# An antibody Fv against an iron-only hydrogenase system regulator

The surface this antibody covers is mostly helical, with charged side chains set among small hydrophobic patches. It belongs to an iron-only hydrogenase system regulator from Bacteroidota, and the sequence shown may be just one domain. All structures and binding outcomes here are computer predictions, not measurements.

Target: MRVIGILIENRDKDAIMSVQKTLTAYGCVIRTRLGVNEEFLGRPAGLVLLELTGDEIQMDLLEKDLLKLPGIILGKMVL

Starting design: VH: EVQLQQSGAELVRPGALVKLSCKASGFTITDLYIHWVKQRPEQGLEWIGWILADYGYTIYDPRFRGKASITADTSSNTAYLQLSSLTSEDAAVYYCATRIIPGGEPYSYWGQGTTLTVSA VL: DIQMTQSPSSLFASLGGKVTITCKASQDVKKFLAWFQHKPGKGPRLLIHYSFRLQPGIPSRFSGSGSGRDYSFSISNLEPEDIATYYCLQDLNLDTFGGGTKLEIK

This is the structural model for those sequences.
Amino acid sequence: MRVIGILIENRDKDAIMSVQKTLTAYGCVIRTRLGVNEEFLGRPAGLVLLELTGDEIQMDLLEKDLLKLPGIILGKMVL
Amino acid sequence: EVQLQQSGAELVRPGALVKLSCKASGFTITDLYIHWVKQRPEQGLEWIGWILADYGYTIYDPRFRGKASITADTSSNTAYLQLSSLTSEDAAVYYCATRIIPGGEPYSYWGQGTTLTVSA
Amino acid sequence: DIQMTQSPSSLFASLGGKVTITCKASQDVKKFLAWFQHKPGKGPRLLIHYSFRLQPGIPSRFSGSGSGRDYSFSISNLEPEDIATYYCLQDLNLDTFGGGTKLEIK
Repeated sequence: MRVIGILIENRDKDAIMSVQKTLTAYGCVIRTRLGVNEEFLGRPAGLVLLELTGDEIQMDLLEKDLLKLPGIILGKMVL
Repeated sequence: EVQLQQSGAELVRPGALVKLSCKASGFTITDLYIHWVKQRPEQGLEWIGWILADYGYTIYDPRFRGKASITADTSSNTAYLQLSSLTSEDAAVYYCATRIIPGGEPYSYWGQGTTLTVSA
Repeated sequence: DIQMTQSPSSLFASLGGKVTITCKASQDVKKFLAWFQHKPGKGPRLLIHYSFRLQPGIPSRFSGSGSGRDYSFSISNLEPEDIATYYCLQDLNLDTFGGGTKLEIK
């Protein structure tokens, strides 16, 4: 099971939209999607948590496409 | 199905600037990653960079920073590669190639290539 | 920067035979490795992506395998149309082509 954390720095609207477009495109491997408020610890940030399941190739592609987006930090746990 | 039509051959002088084009059809350019690839005889293929046209976001191979500038015009569905300060090392065939967003195969569609000749 | 070492740089083989080409990455590319065929006067053609996934319309005599840093590509039952230069590409980060392998059939 993979859990992905996506931190969107400075709440960049274009980065947020790019992330949302990417997640919609990979909806088939996203079991759970949790968004957190746009202010985190007094700083402008967005946080998205994903629980991934299903086709491992599509999960790998999702991670690769997310890493190419500007202004995000990606964390992964493999359970 | 994506089709990529590249501009015609170019003959330019050293030190000049050239802008090559890659027009997409069958898909809007905002649904594509557009890559540019350089091919010199006997040197093989070299990746230059890519653009995500939706936001104008670009990434370049470090060897092409300061040499190449990749842009896109969504209204004409066209990506561009600009090369500056041309030398004989820039003489090559230049390809555009693409991947459909999401999860598509990388480089599944290629343009026909544009030959750039640099002569004194 | 991820560096790709493709071997061999050239091959001679017989019709009906089998050839294998390898690519080694300087770091784990997580199976984001593709194989291309390139013939003079034409753009490259994608054969395989994600290490082993054959493109639609590509004959099953083409195959790929590997993970981590080590990848291989094979053509079995060689035909005259297979004369070309073959390239690997890592597309994990700052996409990088291998040096190419020129295949000739005799």

Residues are numbered sequentially along each chain, not by an antibody numbering scheme. Each mutant is made from, and compared with, the best design so far.

## The heavy chain across the target helices

What does heavy-chain Y33L do in CDR-H1?

Result: The mutant is predicted to bind worse and is dropped. Tyr33 only grazes target Asp65, yet with leucine the complex has no reliable modelled arrangement. So faint a contact does not explain the loss.

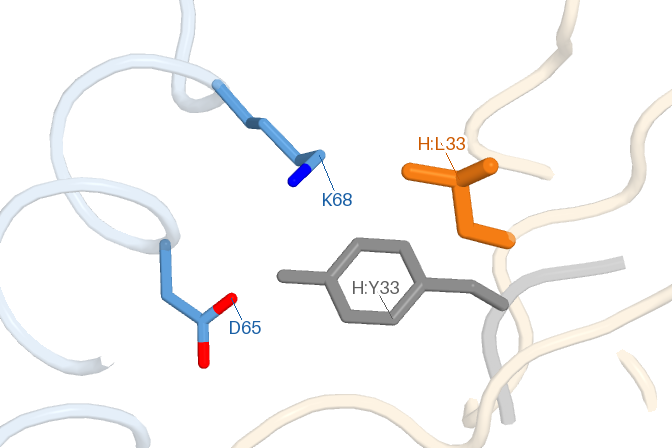
Heavy-chain Y33L near target Asp65 and Lys68, with the old side chain gray, the new one orange and target residues blue. Each close-up shows one of several predicted models, with close polar atoms joined by dashes; the discussion ignores those that don't recur across predictions.

How does heavy-chain P102G, in CDR-H3, fare?

Result: The modelled interface improves greatly, and the mutation is kept. Pro102 rests against target Ala25 and Tyr26, whereas glycine only brushes these, Gln58 and Asp65. Heavy-chain Gly103 loses its backbone hydrogen bond to target Tyr26, but heavy-chain Tyr33 gains a hydrogen bond to target Asp65, and light-chain Leu92 settles against target Lys64. Glycine allows backbone shapes that proline forbids, which may let the other loops sit better.

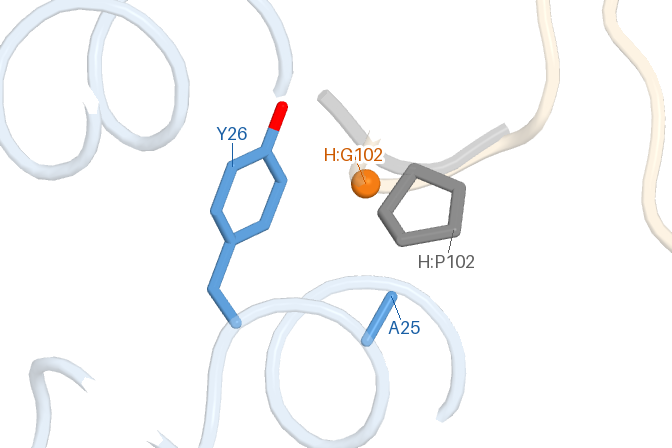
Heavy-chain P102G beside target Ala25 and Tyr26.

What comes of heavy-chain Y33W + heavy-chain I101V + light-chain Y50K?

Result: The predicted effect is strongly negative, so none is kept. Beforehand, Tyr33 lies against target Asp65 and hydrogen-bonds to it, Ile101 in CDR-H3 skims target Lys21 and Ala25, and Tyr50 in CDR-L2 covers target Ile57 and hydrogen-bonds to Asp60. The mutant has no dependable placement on the target. Removing two hydrogen-bonding hydroxyls could matter, but no single mutation can be blamed.

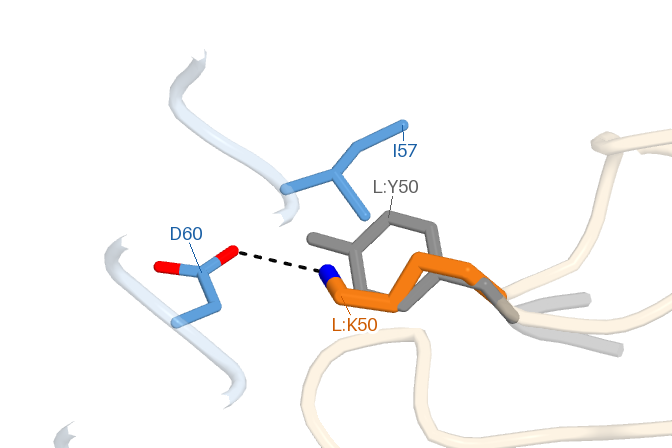
Light-chain Y50K near target Ile57 and Asp60.

## The second and third heavy-chain loops

What is the effect of heavy-chain Y55F, in CDR-H2?

Result: The modelled interaction gets stronger, and Phe55 is carried forward. Tyrosine lies against target Asp14 and Ser18, and phenylalanine adds Met17. A ring without a hydroxyl probably suits that nonpolar neighbour better. Heavy-chain Ile59 also comes to rest on target Lys68. The gain comes despite losing the salt bridge from heavy-chain Asp31 to target Lys21, a backbone hydrogen bond from light-chain Asp91 to target Lys68, and the packing of light-chain Leu92.

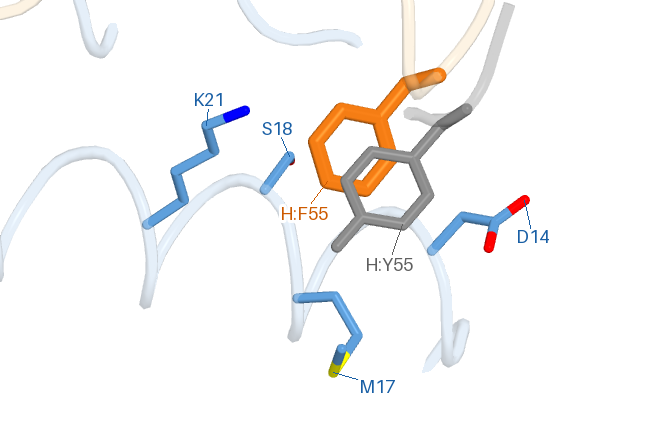
Heavy-chain Y55F with target Asp14, Met17, Ser18 and Lys21.

With Phe55 in place, what does heavy-chain G102P do?

Result: The modelled interface deteriorates sharply, so glycine stays. Proline regains its packing on target Ala25 and Tyr26, but the backbone hydrogen bond that Gly102 now makes to target Gln58 disappears, as does the contact of heavy-chain Ile59 with target Lys68. In both backgrounds, backbone freedom here seems worth more than proline's packing.

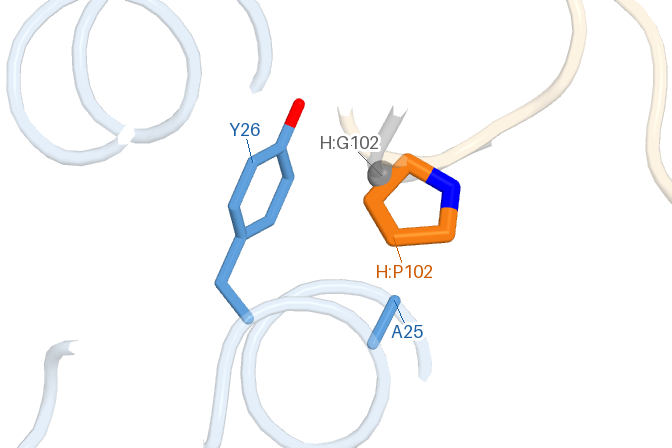
Heavy-chain G102P beside target Ala25 and Tyr26.

What happens with heavy-chain L52M, in CDR-H2?

Result: Predicted binding is about the same, and the mutation is not adopted. Leucine just reaches target Leu69. The longer, more flexible methionine also reaches Ser18, Lys21 and Thr22, but all four contacts are faint. Light-chain Leu92 regains its packing on target Lys64, to no evident benefit.

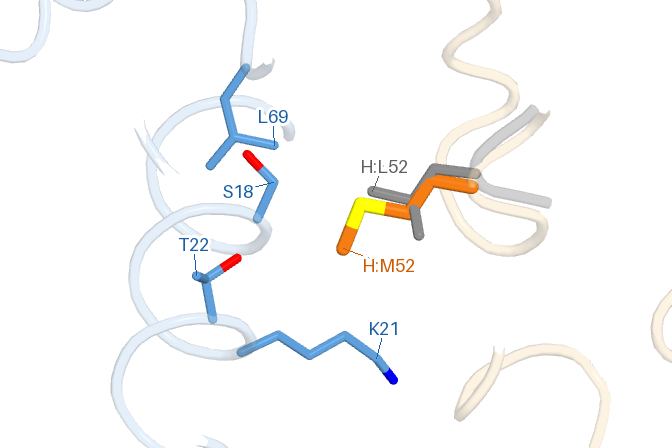
Heavy-chain L52M among target Ser18, Lys21, Thr22 and Leu69.

How does heavy-chain Y57W + heavy-chain I59F + light-chain D91G turn out?

Result: This mutant is predicted to bind worse and is set aside. In CDR-H2, Tyr57 sits on target Leu69 and Pro70, while tryptophan keeps Pro70 and trades Leu69 for Asp14 and Ser18. Ile59 packs against target Lys68, but phenylalanine only grazes Lys68 and Pro70. In CDR-L3, Gly91 keeps the backbone hydrogen bond to target Lys64 but cannot form aspartate's salt bridge. The lost charge pair and the looser packing are both plausible causes.

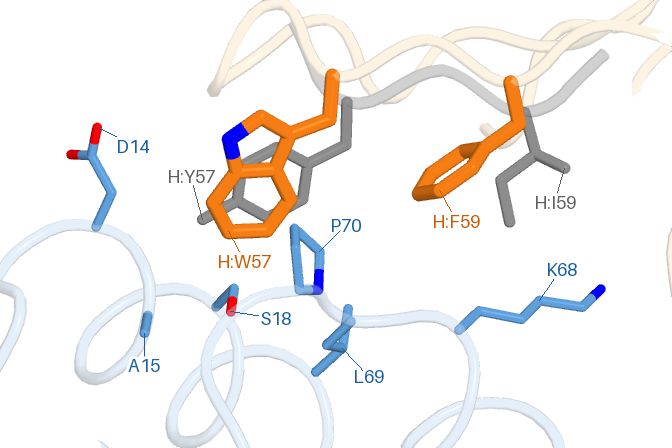
Heavy-chain Y57W + I59F with target Asp14, Ala15, Ser18, Lys68, Leu69 and Pro70.

## Ile57 and the target's lysines

What does light-chain Y50N do in CDR-L2?

Result: The modelled interaction is essentially unchanged, and tyrosine stays for now. Both side chains lean on target Ile57, although light-chain Arg53 loses its own contact with that residue. A large ring appears unnecessary here.

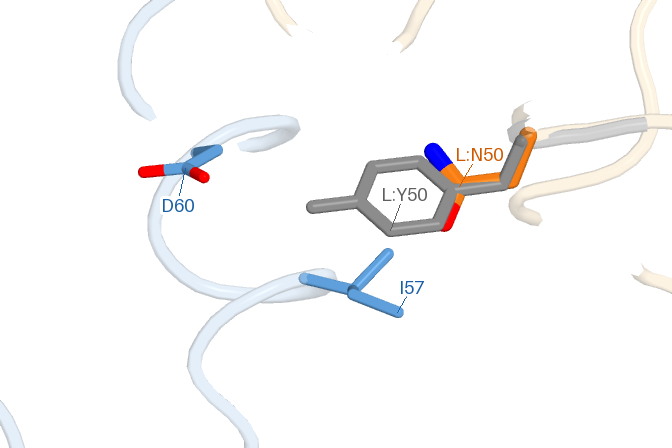
Light-chain Y50N near target Ile57 and Asp60.

What follows from heavy-chain D54E, in CDR-H2?

Result: The predicted effect is neutral, so aspartate remains. Glutamate preserves the salt bridge to target Lys21, and heavy-chain Asp31 pairs with that lysine again. A flexible lysine can presumably meet an acid of either length.

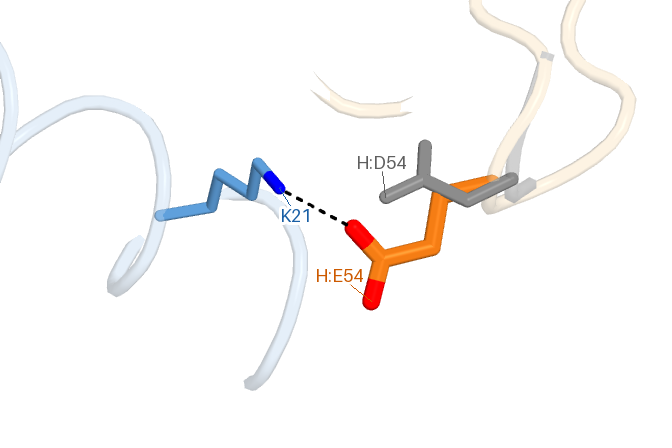
Heavy-chain D54E facing target Lys21.

How does light-chain L92I, in CDR-L3, compare?

Result: The modelled interface holds steady, and the mutation is not kept. Either isomer makes only glancing contact with target Lys64, so moving the branch point probably matters little. Light-chain Arg53 again slips off target Ile57.

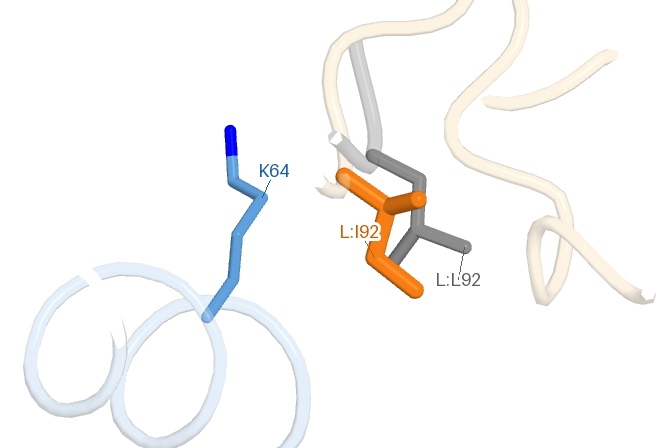
Light-chain L92I near target Lys64.

What is the outcome of heavy-chain D54N?

Result: The modelled interaction gets weaker, and Asp54 stays. Asparagine is similar in size but uncharged, and the salt bridge to target Lys21 fades to a faint touch. Heavy-chain Tyr33 and Ile59 also lose their packing on target Asp65 and Lys68, respectively. New contacts from heavy-chain Asp31 and Ile101 to target Lys21, and from the light-chain Asp91 backbone to target Lys68, do not compensate. Since glutamate is tolerated, the negative charge appears to be what counts.

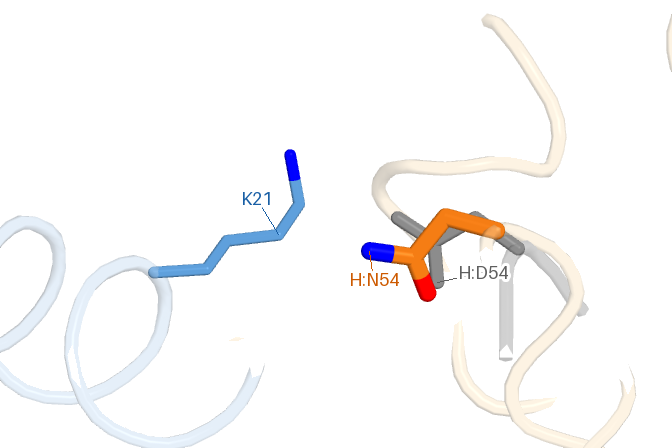
Heavy-chain D54N facing target Lys21.

## Around Lys21, Ile57 and Asp65

What does heavy-chain T30D + heavy-chain F55Y + light-chain Y50V bring?

Result: Binding is predicted to be worse, and the set is dropped. Each position keeps its partners: the backbone at 30, in CDR-H1, hydrogen-bonds to target Lys21, the ring at 55 covers target Asp14, Met17 and Ser18, and valine meets target Ile57. Elsewhere, heavy-chain Arg99 gains a hydrogen bond to target Tyr26, light-chain Phe52 replaces Arg53 on target Ile57, and light-chain Leu92 packs against target Lys64, while heavy-chain Ile59 leaves target Lys68. The loss fits the earlier preference for Phe55, though the other two mutations may contribute.

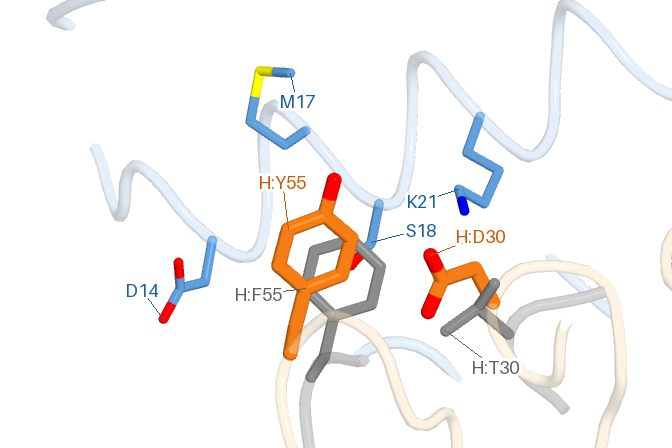
Heavy-chain T30D + F55Y with target Asp14, Met17, Ser18 and Lys21.

What happens with heavy-chain L52M + heavy-chain G104D + light-chain Y50N?

Result: Predicted binding hardly moves, so none is adopted. Met52 now rests on target Lys21, where leucine only grazed Leu69. In CDR-H3, Asp104 adds a light touch on target Gln58 to glycine's on Leu61, but finds no salt bridge. Asn50 stays on target Ile57, and light-chain Arg53 leaves it.

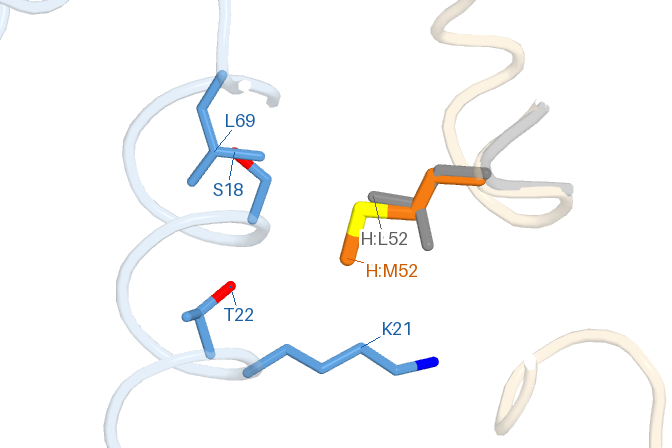
Heavy-chain L52M with target Ser18, Lys21, Thr22 and Leu69.

What happens with heavy-chain L52M + heavy-chain A53P + light-chain Y50N?

Result: The modelled interface improves, and all three are carried forward. Met52 brushes target Ser18, Lys21 and Thr22 as well as leucine's partner, Leu69. Asn50 keeps the contact with target Ile57, where light-chain Phe52 takes over from Arg53. Neither alanine nor proline at 53 touches the target consistently. Because the other two mutations are neutral singly, proline may help by stiffening CDR-H2, but it is never tested alone and the gain belongs to the combination.

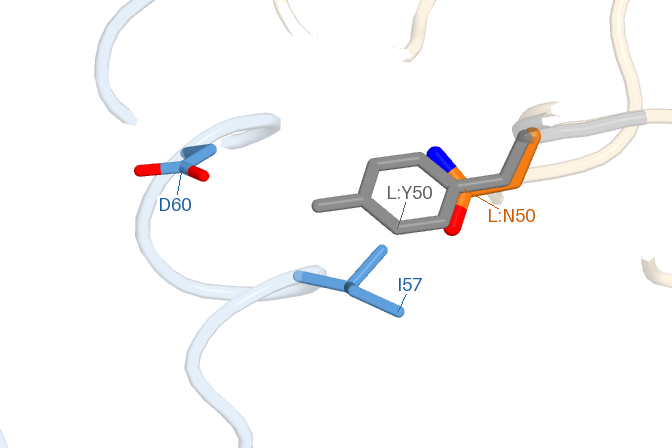
Light-chain Y50N beside target Ile57 and Asp60.

What does heavy-chain Y33H do?

Result: The predicted effect is negative, and tyrosine stays. Tyr33 lies against target Asp65, whereas the smaller histidine only skims Asp65 and Lys68, probably for lack of reach. A potentially repulsive approach between light-chain Lys30 and target Lys76 disappears, but that is not enough.

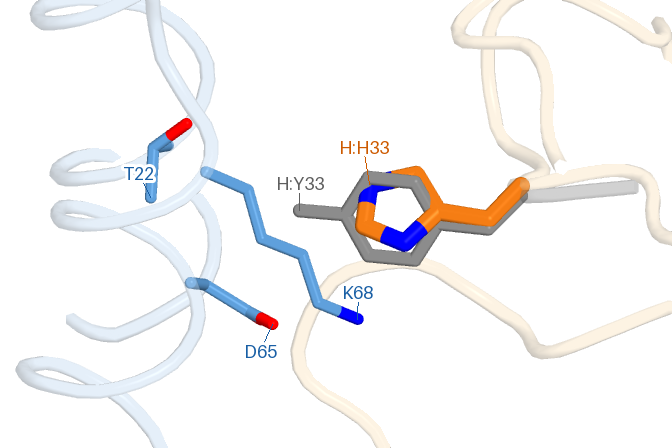
Heavy-chain Y33H near target Thr22, Asp65 and Lys68.

## What this target wants from a binder

The best design overall carries heavy-chain L52M + A53P + Y55F + P102G and light-chain Y50N. It is predicted to bind far better than the starting design, and its interface is modelled with confidence.

Final design: VH: EVQLQQSGAELVRPGALVKLSCKASGFTITDLYIHWVKQRPEQGLEWIGWIMPDFGYTIYDPRFRGKASITADTSSNTAYLQLSSLTSEDAAVYYCATRIIGGGEPYSYWGQGTTLTVSA VL: DIQMTQSPSSLFASLGGKVTITCKASQDVKKFLAWFQHKPGKGPRLLIHNSFRLQPGIPSRFSGSGSGRDYSFSISNLEPEDIATYYCLQDLNLDTFGGGTKLEIK

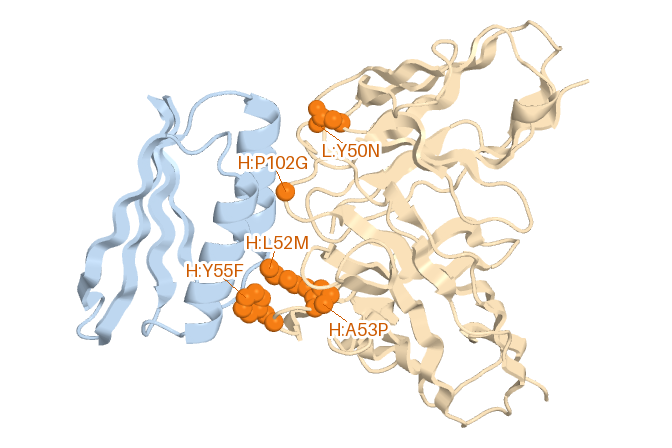
The whole final complex, with the target pale blue, the binder pale orange and side chains that differ from the start as orange spheres.

The predictions most strongly favor glycine over proline at heavy-chain 102, whose backbone hydrogen-bonds to target Gln58. They also favor phenylalanine over tyrosine at heavy-chain 55, against target Met17, an acid at heavy-chain 54 for target Lys21, and tyrosine at heavy-chain 33, against target Asp65.

Other contacts in the final model are not tested singly. Heavy-chain Asp31 and Arg99 form salt bridges with target Lys21 and Asp65, respectively, and light-chain Asp91 forms one with target Lys64. Heavy-chain Trp50 and Ile59 flank target Lys68, heavy-chain Tyr57 covers target Leu69 and Pro70, and light-chain Phe32 lies over target Asp60, Leu61 and Lys64. Heavy-chain 52 and light-chain 50 and 92 tolerate the single changes tried, and heavy-chain Pro53 is favored only as part of a combination.

The predictions argue against stiffening heavy-chain 102 with proline, neutralizing heavy-chain 54, restoring the hydroxyl at heavy-chain 55, or replacing heavy-chain Tyr33 with leucine or histidine.